# Antibody mutations against a HigA antidote protein

The target is a HigA family addiction module antidote protein from Nostocales.

Target sequence: MIEITRTFTPDWVSPPGDTIADLLEERDWTQAQLADRLGYTEKHISLLINGKAPINEETALKLERVLGSTAAFWLSREAQYRAHLAQREEETGLSQVQ

Starting antibody Fv: VH: QVQLQESGPGLVKPSETLSLTCTVSGGSFSSRSREYGWIRQPPGKGLEWIGSIYGSGSTYYNPSLKSRVTISVDTSKNQFSLKMNSMTAADTAVYYCARASILGLNGYSQTIILAFVYWGQGTLVTVSS VL: QSALTQPPSVSGAPGQRVAISCTGSSANIGARYVVHWYQQLPRTAPKLLIYGSSNRPSGVPDRFSGSQSGTSASLVITGLQPEDEADYFCQSYDDSLKADVFGTGTKVTVL

The predicted pose of the binder on its target:
Amino acid sequence: MIEITRTFTPDWVSPPGDTIADLLEERDWTQAQLADRLGYTEKHISLLINGKAPINEETALKLERVLGSTAAFWLSREAQYRAHLAQREEETGLSQVQ
Amino acid sequence: QVQLQESGPGLVKPSETLSLTCTVSGGSFSSRSREYGWIRQPPGKGLEWIGSIYGSGSTYYNPSLKSRVTISVDTSKNQFSLKMNSMTAADTAVYYCARASILGLNGYSQTIILAFVYWGQGTLVTVSS
Amino acid sequence: QSALTQPPSVSGAPGQRVAISCTGSSANIGARYVVHWYQQLPRTAPKLLIYGSSNRPSGVPDRFSGSQSGTSASLVITGLQPEDEADYFCQSYDDSLKADVFGTGTKVTVL
């Protein structure tokens, strides 16, 4: 059965870490617990959540196993976020030069 | 714990503007994908979604109310607000603010399941001439 | 008018099973939008009870269950308890209205 959730296509892009943080809140998990389950340090988890470390293929597979969804979901969210950052950096650089 | 609290006047005259503020404590306000909503309930009746604002500032309104509703956010104060113009007796209700959480993921449709998890206590707004 | 219709009331004795229907249309539940359920105790704010049609948040007893089929959804309470006496609202999204919609509400009375 295919379920459709209420979704809006927002005109903003947030780091996939916002999704991670929301899931931790619902499950009453700490970042330390997530770090342990993923096999990462707490510092690395903090960087992932804040959008300062990328989600690569290995991390996406770990997130699928521990948090759910699919690796494709996590990689797609990461790609959208990185594209947004690149566009914002280009716009900011043009503004500063001018 | 995340807590929400409505504040604003409990009595509004007909044709005037309602202004309510919701203060969010005990959680992060920084997430751009986090939905904050206003829902109302006339005494003895059901719930009506008024509109929502995301942490990004993007807004979505119930089309039946859209012409007279404005929702805004002040992330520096962890607050979001409702303004509703041209109030009438039919607008007498308990007004709730609420915060959604992401509760599930659908990897096949690339969608997020959102539901209002945290609610304020509600504030009764009476429109009386 | 109301996009999601519920029976105004249902009742049962302690330990019994009650079911609450949420009847929608092709614009909401029939378009496969998920259904959320909220419990509202007297003079309190709604509390999320079921999300994504059939999932329980942390702390909700397994005697509450939800399902969705066709244009309708259902909330079932087994082993009815006195503290289950409350109003129950379904919620979904309606494509025609471009809005979140709540059901008309059902009062559960425990006899």

All structures and binding changes here come from computational prediction, not from experiments. Each chain is numbered sequentially; antibody residues are marked heavy or light, and the rest belong to the target.

## Heavy S33D, heavy G107D and light V34Y

Heavy Ser33 in CDR-H1 only grazes Trp12, Ser14, Asp18 and Asp22. Heavy Gly107 in CDR-H3 hydrogen-bonds to Ser69 through its backbone, while light Val34 in CDR-L1 rests on Glu3 and Thr5 and pairs backbones with Ile4.

The combination is predicted to be highly advantageous and becomes the reference. Heavy Asp33 hydrogen-bonds to Trp12 and Ser14 and forms a salt bridge with Arg77. Heavy Asp107 bonds to Ser69 and the Thr70 backbone. Light Tyr34 packs against Thr5 and Arg6, moving the backbone pairing to Arg6. Better polar pairing and broader packing may both help, but this variant cannot separate them.

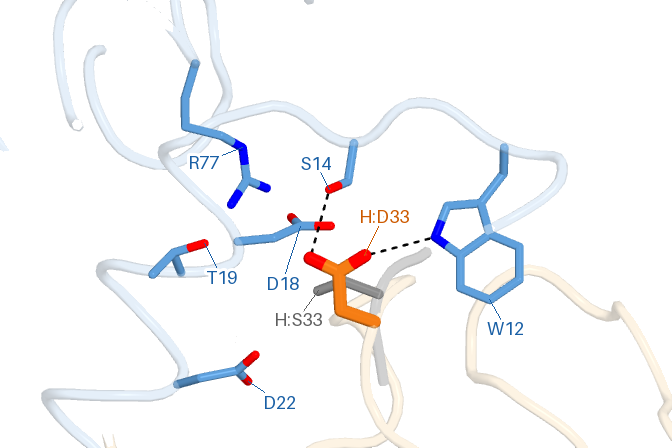
Heavy S33D near Trp12, Ser14 and Arg77, with the old side chain gray, the new one orange and target residues blue. Each close-up shows one of several predicted models, with close polar atoms joined by dashes; the text goes by what most predictions agree on, which may be fewer bonds.

## Heavy L105N

Heavy Leu105 in CDR-H3 lies against Ser69, Phe73 and Trp74. Substituting asparagine is predicted to be severely damaging, so the reference stands. Heavy Asn105 makes just a backbone hydrogen bond to Ser69, and the antibody shifts. A polar amide is probably a poor partner for this aromatic patch.

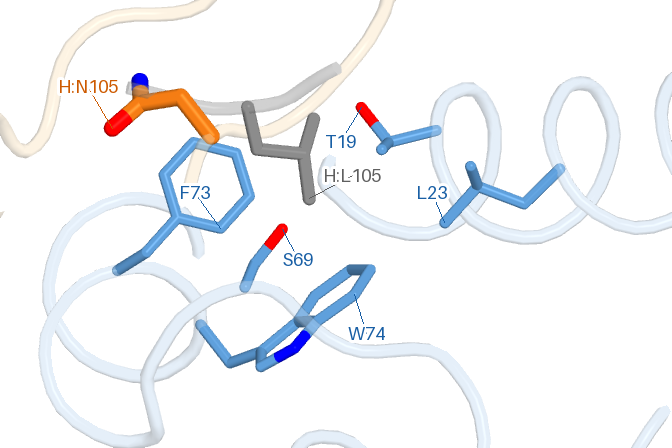
Heavy L105N beside Ser69, Phe73 and Trp74.

## Heavy L114Y

Heavy Leu114 in CDR-H3 has no consistent contact with the target. Tyrosine here is predicted to be advantageous and joins the reference. It packs against and hydrogen-bonds to Asp22, suggesting that its length and hydroxyl reach a partner leucine cannot. The gain comes despite heavy Asp33 losing its salt bridge to Arg77.

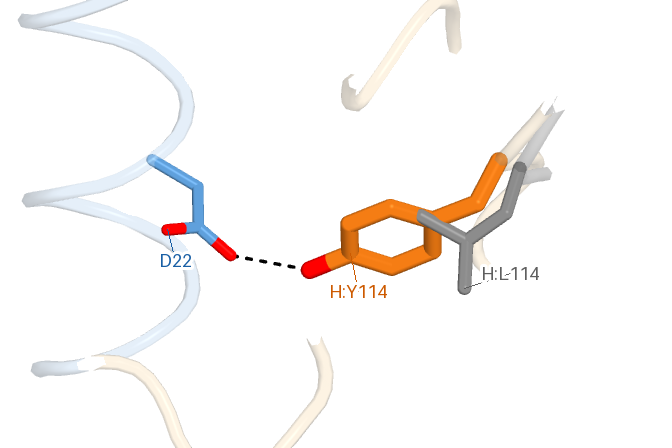
Heavy L114Y next to Asp22.

## Heavy Y54K and heavy R99T

Heavy Tyr54 in CDR-H2 packs against Phe8 and Trp12, and heavy Arg99 in CDR-H3 forms a salt bridge with Glu25. The pair of mutations is predicted to be strongly damaging and is dropped. No reliable complex emerges. Losing the aromatic ring, the charge pair or both could be responsible.

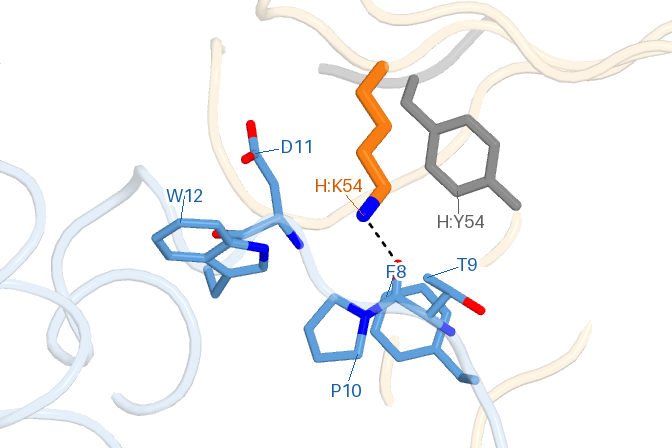
Heavy Y54K near Phe8, Pro10 and Trp12.

## Heavy R99K and light Y34G

Heavy Arg99 pairs with Glu25, while light Tyr34 covers Thr5, Arg6 and Thr7 and bonds to the Arg6 backbone. This variant is predicted to be very damaging, and the reference is unchanged. The antibody cannot be placed with confidence. Lysine preserves the charge, whereas glycine removes a whole ring and loosens the backbone, making the light mutation the likelier, though unproven, cause.

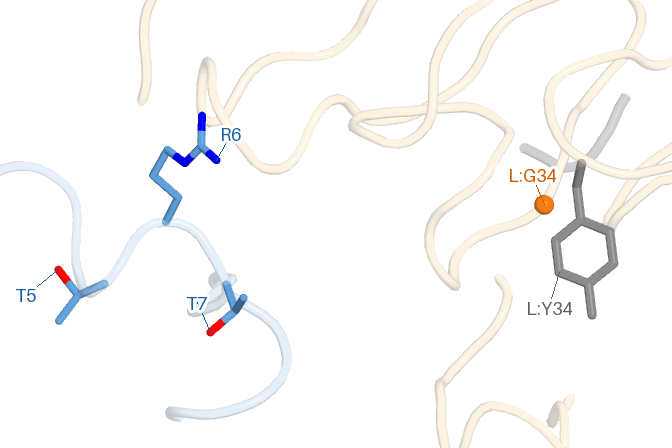
Light Y34G alongside Thr5, Arg6 and Thr7.

## Heavy S101H and heavy S109Y

Both serines sit in CDR-H3: heavy Ser101 touches and hydrogen-bonds to Glu26, and heavy Ser109 bonds to the Thr5 backbone. Replacing them is predicted to be severely damaging, so both stay. The binding geometry becomes uncertain. One or both rings may be too bulky for sites where a small hydroxyl fits.

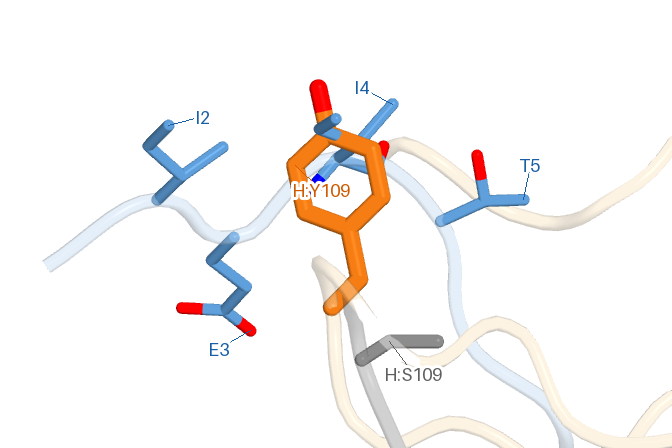
Heavy S109Y, laid onto the earlier design's pose, near Ile2, Glu3, Ile4 and Thr5.

## Heavy D33A

In the reference, heavy Asp33 hydrogen-bonds to Trp12 and Ser14. Alanine is predicted to be damaging and is not kept. It rests against Trp12 but makes neither bond, and heavy Ser58 and heavy Tyr60 lose their hydrogen bonds to Asp11. The carboxylate appears to help hold this target loop in place.

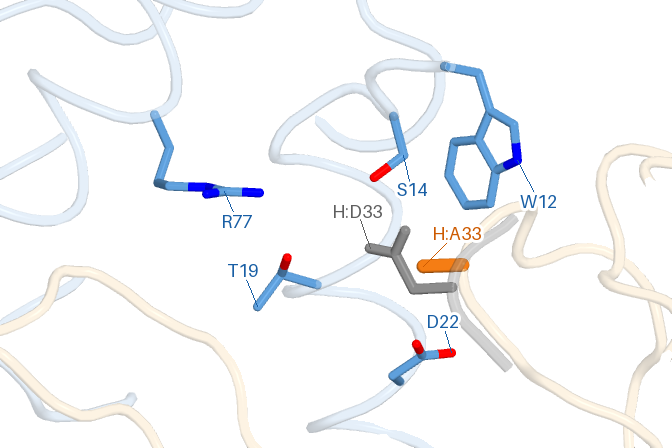
Heavy D33A near Trp12, Ser14 and Arg77.

## Heavy S109T and light Y33F

Heavy Ser109 bonds to the Thr5 backbone, and light Tyr33 in CDR-L1 packs against Arg6 and Thr7. These mutations are predicted to be tolerated, with essentially no change, and the reference stays. Heavy Thr109 trades the hydrogen bond for packing on Thr5, while light Phe33 keeps both contacts. The light residue's ring therefore seems more important than its hydroxyl.

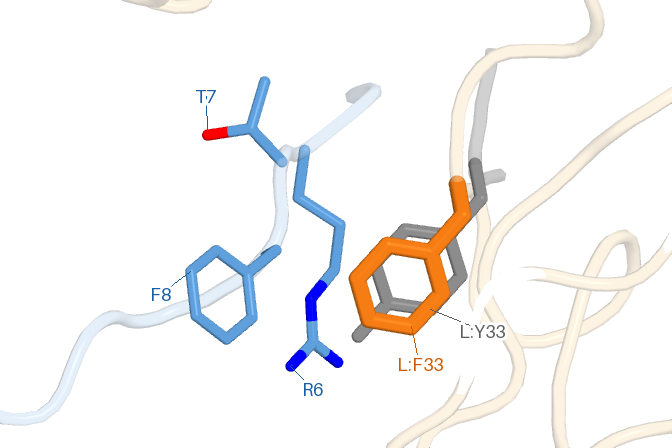
Light Y33F beside Arg6, Thr7 and Phe8.

## Heavy D107G and heavy Y118H

Heavy Asp107 now packs against Ser69 and Thr70, and heavy Tyr118, at the end of CDR-H3, just brushes Glu26. Together the mutations are predicted to be advantageous, and both enter the reference. The restored heavy Gly107 hardly meets Ser69 or Thr70, and heavy His118 has no stable contact, although heavy Leu105 regains packing on Trp74. The contacts do not clearly explain the gain, but the aspartate is evidently dispensable here.

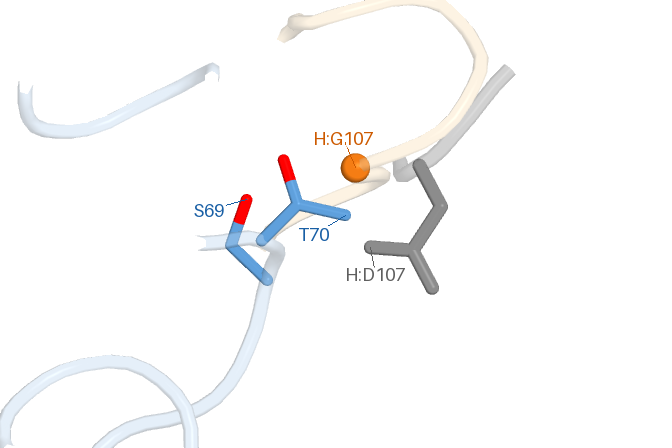
Heavy D107G next to Ser69 and Thr70.

## Heavy S30H, heavy Y54D and heavy S101T

Heavy Ser30 in CDR-H1 skims Asp18, heavy Tyr54 packs against Phe8 and Trp12, and heavy Ser101 now only grazes Glu26. The triple variant is predicted to be highly damaging and is set aside. It yields no dependable binding arrangement. Placing a carboxylate against two aromatic rings is the most plausible problem, though the other mutations may contribute.

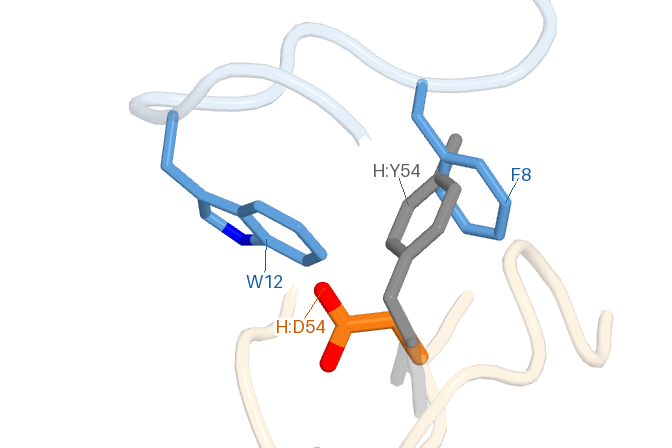
Heavy Y54D near Phe8 and Trp12.

## Heavy Y54K

This time heavy Tyr54, the partner of Phe8 and Trp12, is mutated alone. Lysine is predicted to be severely damaging, so tyrosine remains. Heavy Lys54 scarcely reaches Phe8 and Pro10, while heavy Asp33 and heavy Ser58 lose interactions with Trp12. A flexible, charged chain apparently cannot replace the flat ring, and this alone could account for the earlier result with heavy R99T.

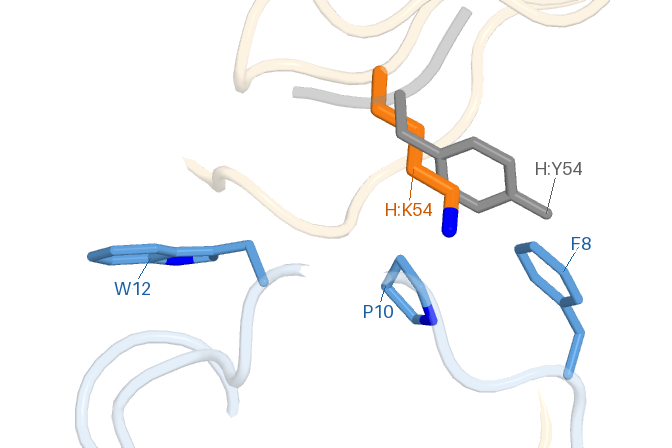
Heavy Y54K among Phe8, Pro10 and Trp12.

## Heavy D33S

In the current reference, heavy Asp33 bonds to Trp12 and Ser14 and again pairs with Arg77. Returning to serine is predicted to be strongly damaging and is not adopted. Only the Ser14 bond survives, and heavy Arg32 loses its salt bridge to Asp18. Together with the alanine variant, this suggests that the site needs the carboxylate, with its charge and two accepting oxygens.

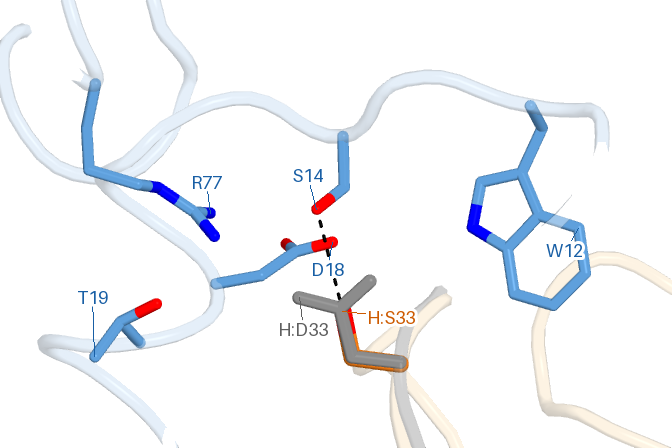
Heavy D33S near Trp12, Ser14, Asp18 and Arg77.

## Heavy R32N, heavy Y54W and heavy T111Y

Heavy Arg32 in CDR-H1 packs against Pro15 and holds Asp18 by a salt bridge and a backbone hydrogen bond. Heavy Tyr54 meets Phe8 and Trp12, and heavy Thr111 in CDR-H3 touches Arg6.

This set is predicted to be damaging, leaving the reference as it is. Heavy Asn32 still hydrogen-bonds to Asp18 but loses the charge pair and Pro15. Heavy Trp54 retains both aromatic partners, and heavy Tyr111 spreads across Thr5, Arg6 and Thr7. The missing salt bridge may outweigh the added packing, although no mutation is isolated.

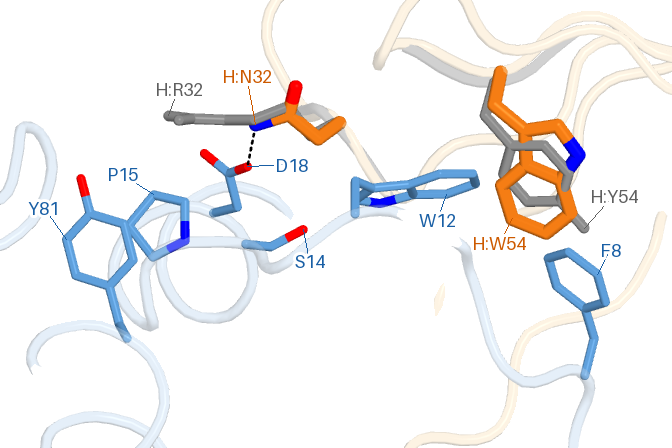
Heavy R32N and heavy Y54W with Phe8, Trp12, Pro15 and Asp18.

## Heavy S31R, heavy Y54M and light Y34F

Heavy Ser31 in CDR-H1 hydrogen-bonds to Asp22, heavy Tyr54 packs against Phe8 and Trp12, and light Tyr34 lies along Thr5 to Thr7. Changing all three is predicted to be very damaging, and none is retained.

Heavy Arg31 gains salt bridges to Asp18 and Asp22, but heavy Met54 only brushes Phe8 and Pro10. The antibody shifts, and light Phe34 slides to Glu3, Ile4 and Thr5, pairing backbones with Ile4 as the starting valine does. The new charge pairs seemingly cannot offset the lost aromatic packing and the shift.

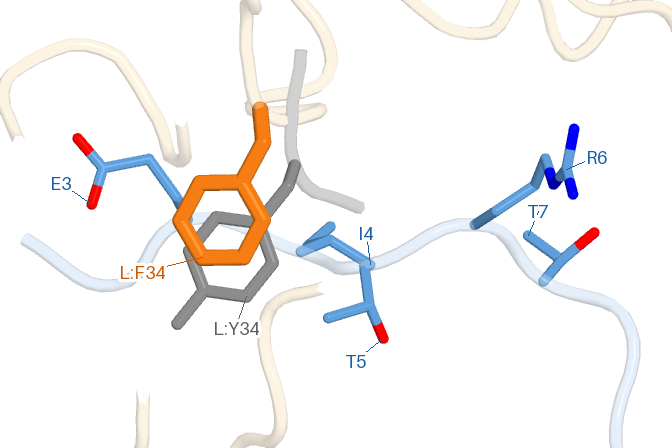
Light Y34F along target residues Glu3 to Thr7.

## Light A31Q

Light Ala31 in CDR-L1 hydrogen-bonds to Arg6 through its backbone. Glutamine is predicted to be tolerated but neutral, so alanine stays. Light Gln31 also bonds to Arg6, and heavy Tyr108 picks up contact with Ile2. Exchanging one hydrogen bond for another probably adds little.

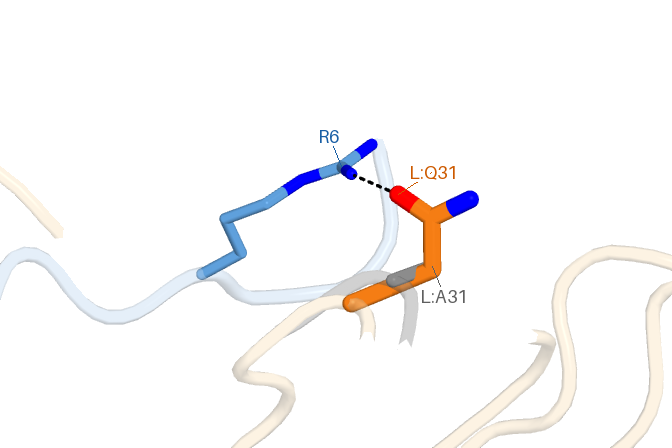
Light A31Q next to Arg6.

## Heavy S56N

Heavy Ser56 in CDR-H2 sits against Trp12. The change to asparagine is predicted to be damaging and is not carried forward. Heavy Asn56 still touches Trp12, but heavy Ser58 loses its bond to Asp11. The larger side chain may nudge this closely fitted loop.

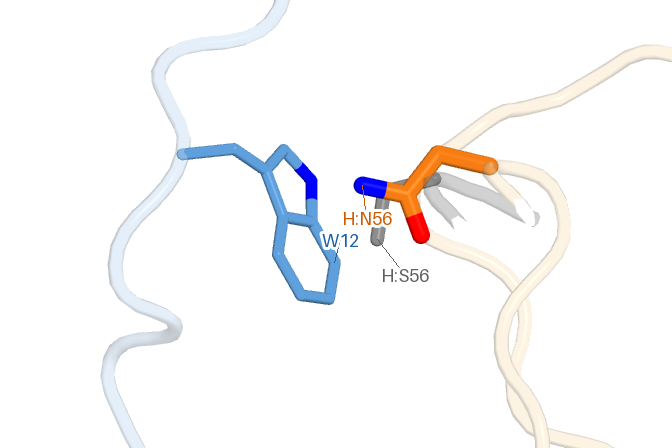
Heavy S56N beside Trp12.

## Heavy D33G, heavy Y54N and heavy R99K

Heavy Asp33 engages Trp12, Ser14 and Arg77, heavy Tyr54 packs against Phe8 and Trp12, and heavy Arg99 pairs with Glu25. This variant is predicted to be severely damaging, and the reference holds. Heavy Lys99 keeps the salt bridge, but heavy Gly33 and heavy Asn54 only graze Trp12, and the antibody moves. Weakening two contacts around Trp12 is the likely cause, consistent with the single mutations at those positions.

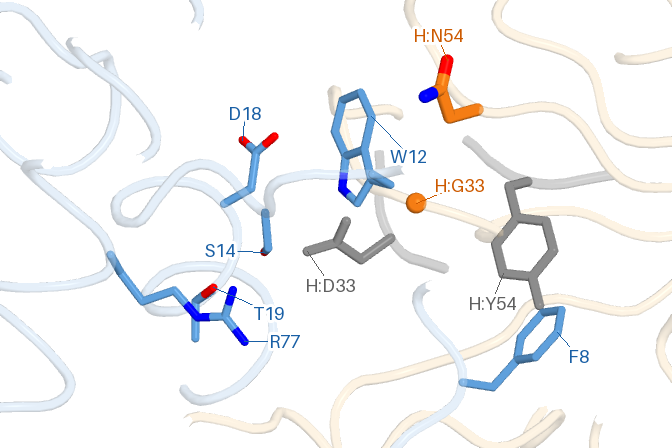
Heavy D33G and heavy Y54N near Phe8, Trp12, Ser14 and Arg77.

## What the predictions favor

The best design carries heavy S33D, heavy L114Y, heavy Y118H and light V34Y, with glycine restored at heavy 107. It is predicted to bind far better than the starting antibody, with a confidently modelled interface.

Final design: VH: QVQLQESGPGLVKPSETLSLTCTVSGGSFSSRDREYGWIRQPPGKGLEWIGSIYGSGSTYYNPSLKSRVTISVDTSKNQFSLKMNSMTAADTAVYYCARASILGLNGYSQTIIYAFVHWGQGTLVTVSS VL: QSALTQPPSVSGAPGQRVAISCTGSSANIGARYYVHWYQQLPRTAPKLLIYGSSNRPSGVPDRFSGSQSGTSASLVITGLQPEDEADYFCQSYDDSLKADVFGTGTKVTVL

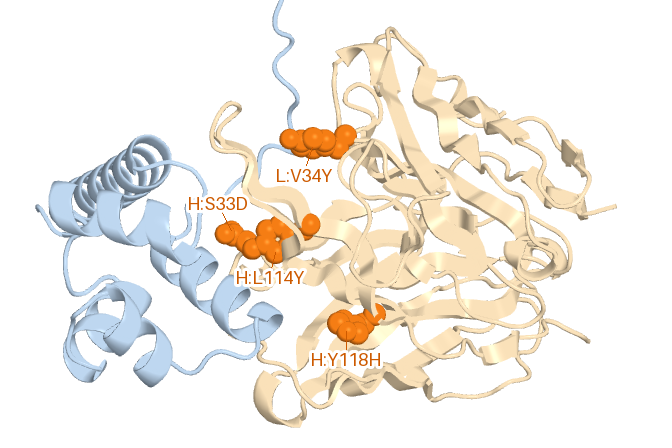
The final complex, with the target pale blue, the antibody pale orange and side chains that differ from the start as orange spheres.

Single mutations give the clearest guidance. The predictions favor aspartate at heavy 33 for Trp12, Ser14 and Arg77, and an aromatic ring, best supported as tyrosine, at heavy 54 for Phe8 and Trp12. They also favor hydrophobic leucine at heavy 105 against Phe73 and Trp74, tyrosine at heavy 114 reaching Asp22, and a small serine at heavy 56.

With less direct evidence, they favor positive charges at heavy 32, 34 and 99 facing the acidic helix residues Asp18, Asp22 and Glu25. Along Thr5 to Thr7, they favor tyrosine at light 34 and either tyrosine or phenylalanine at light 33.

The changes to avoid, by these predictions, are removing the heavy 33 carboxylate, putting polar or charged replacements at heavy 54 or 105, and enlarging heavy 101 and 109 together. Extra salt bridges elsewhere are not expected to rescue a design that loses its aromatic packing around Trp12.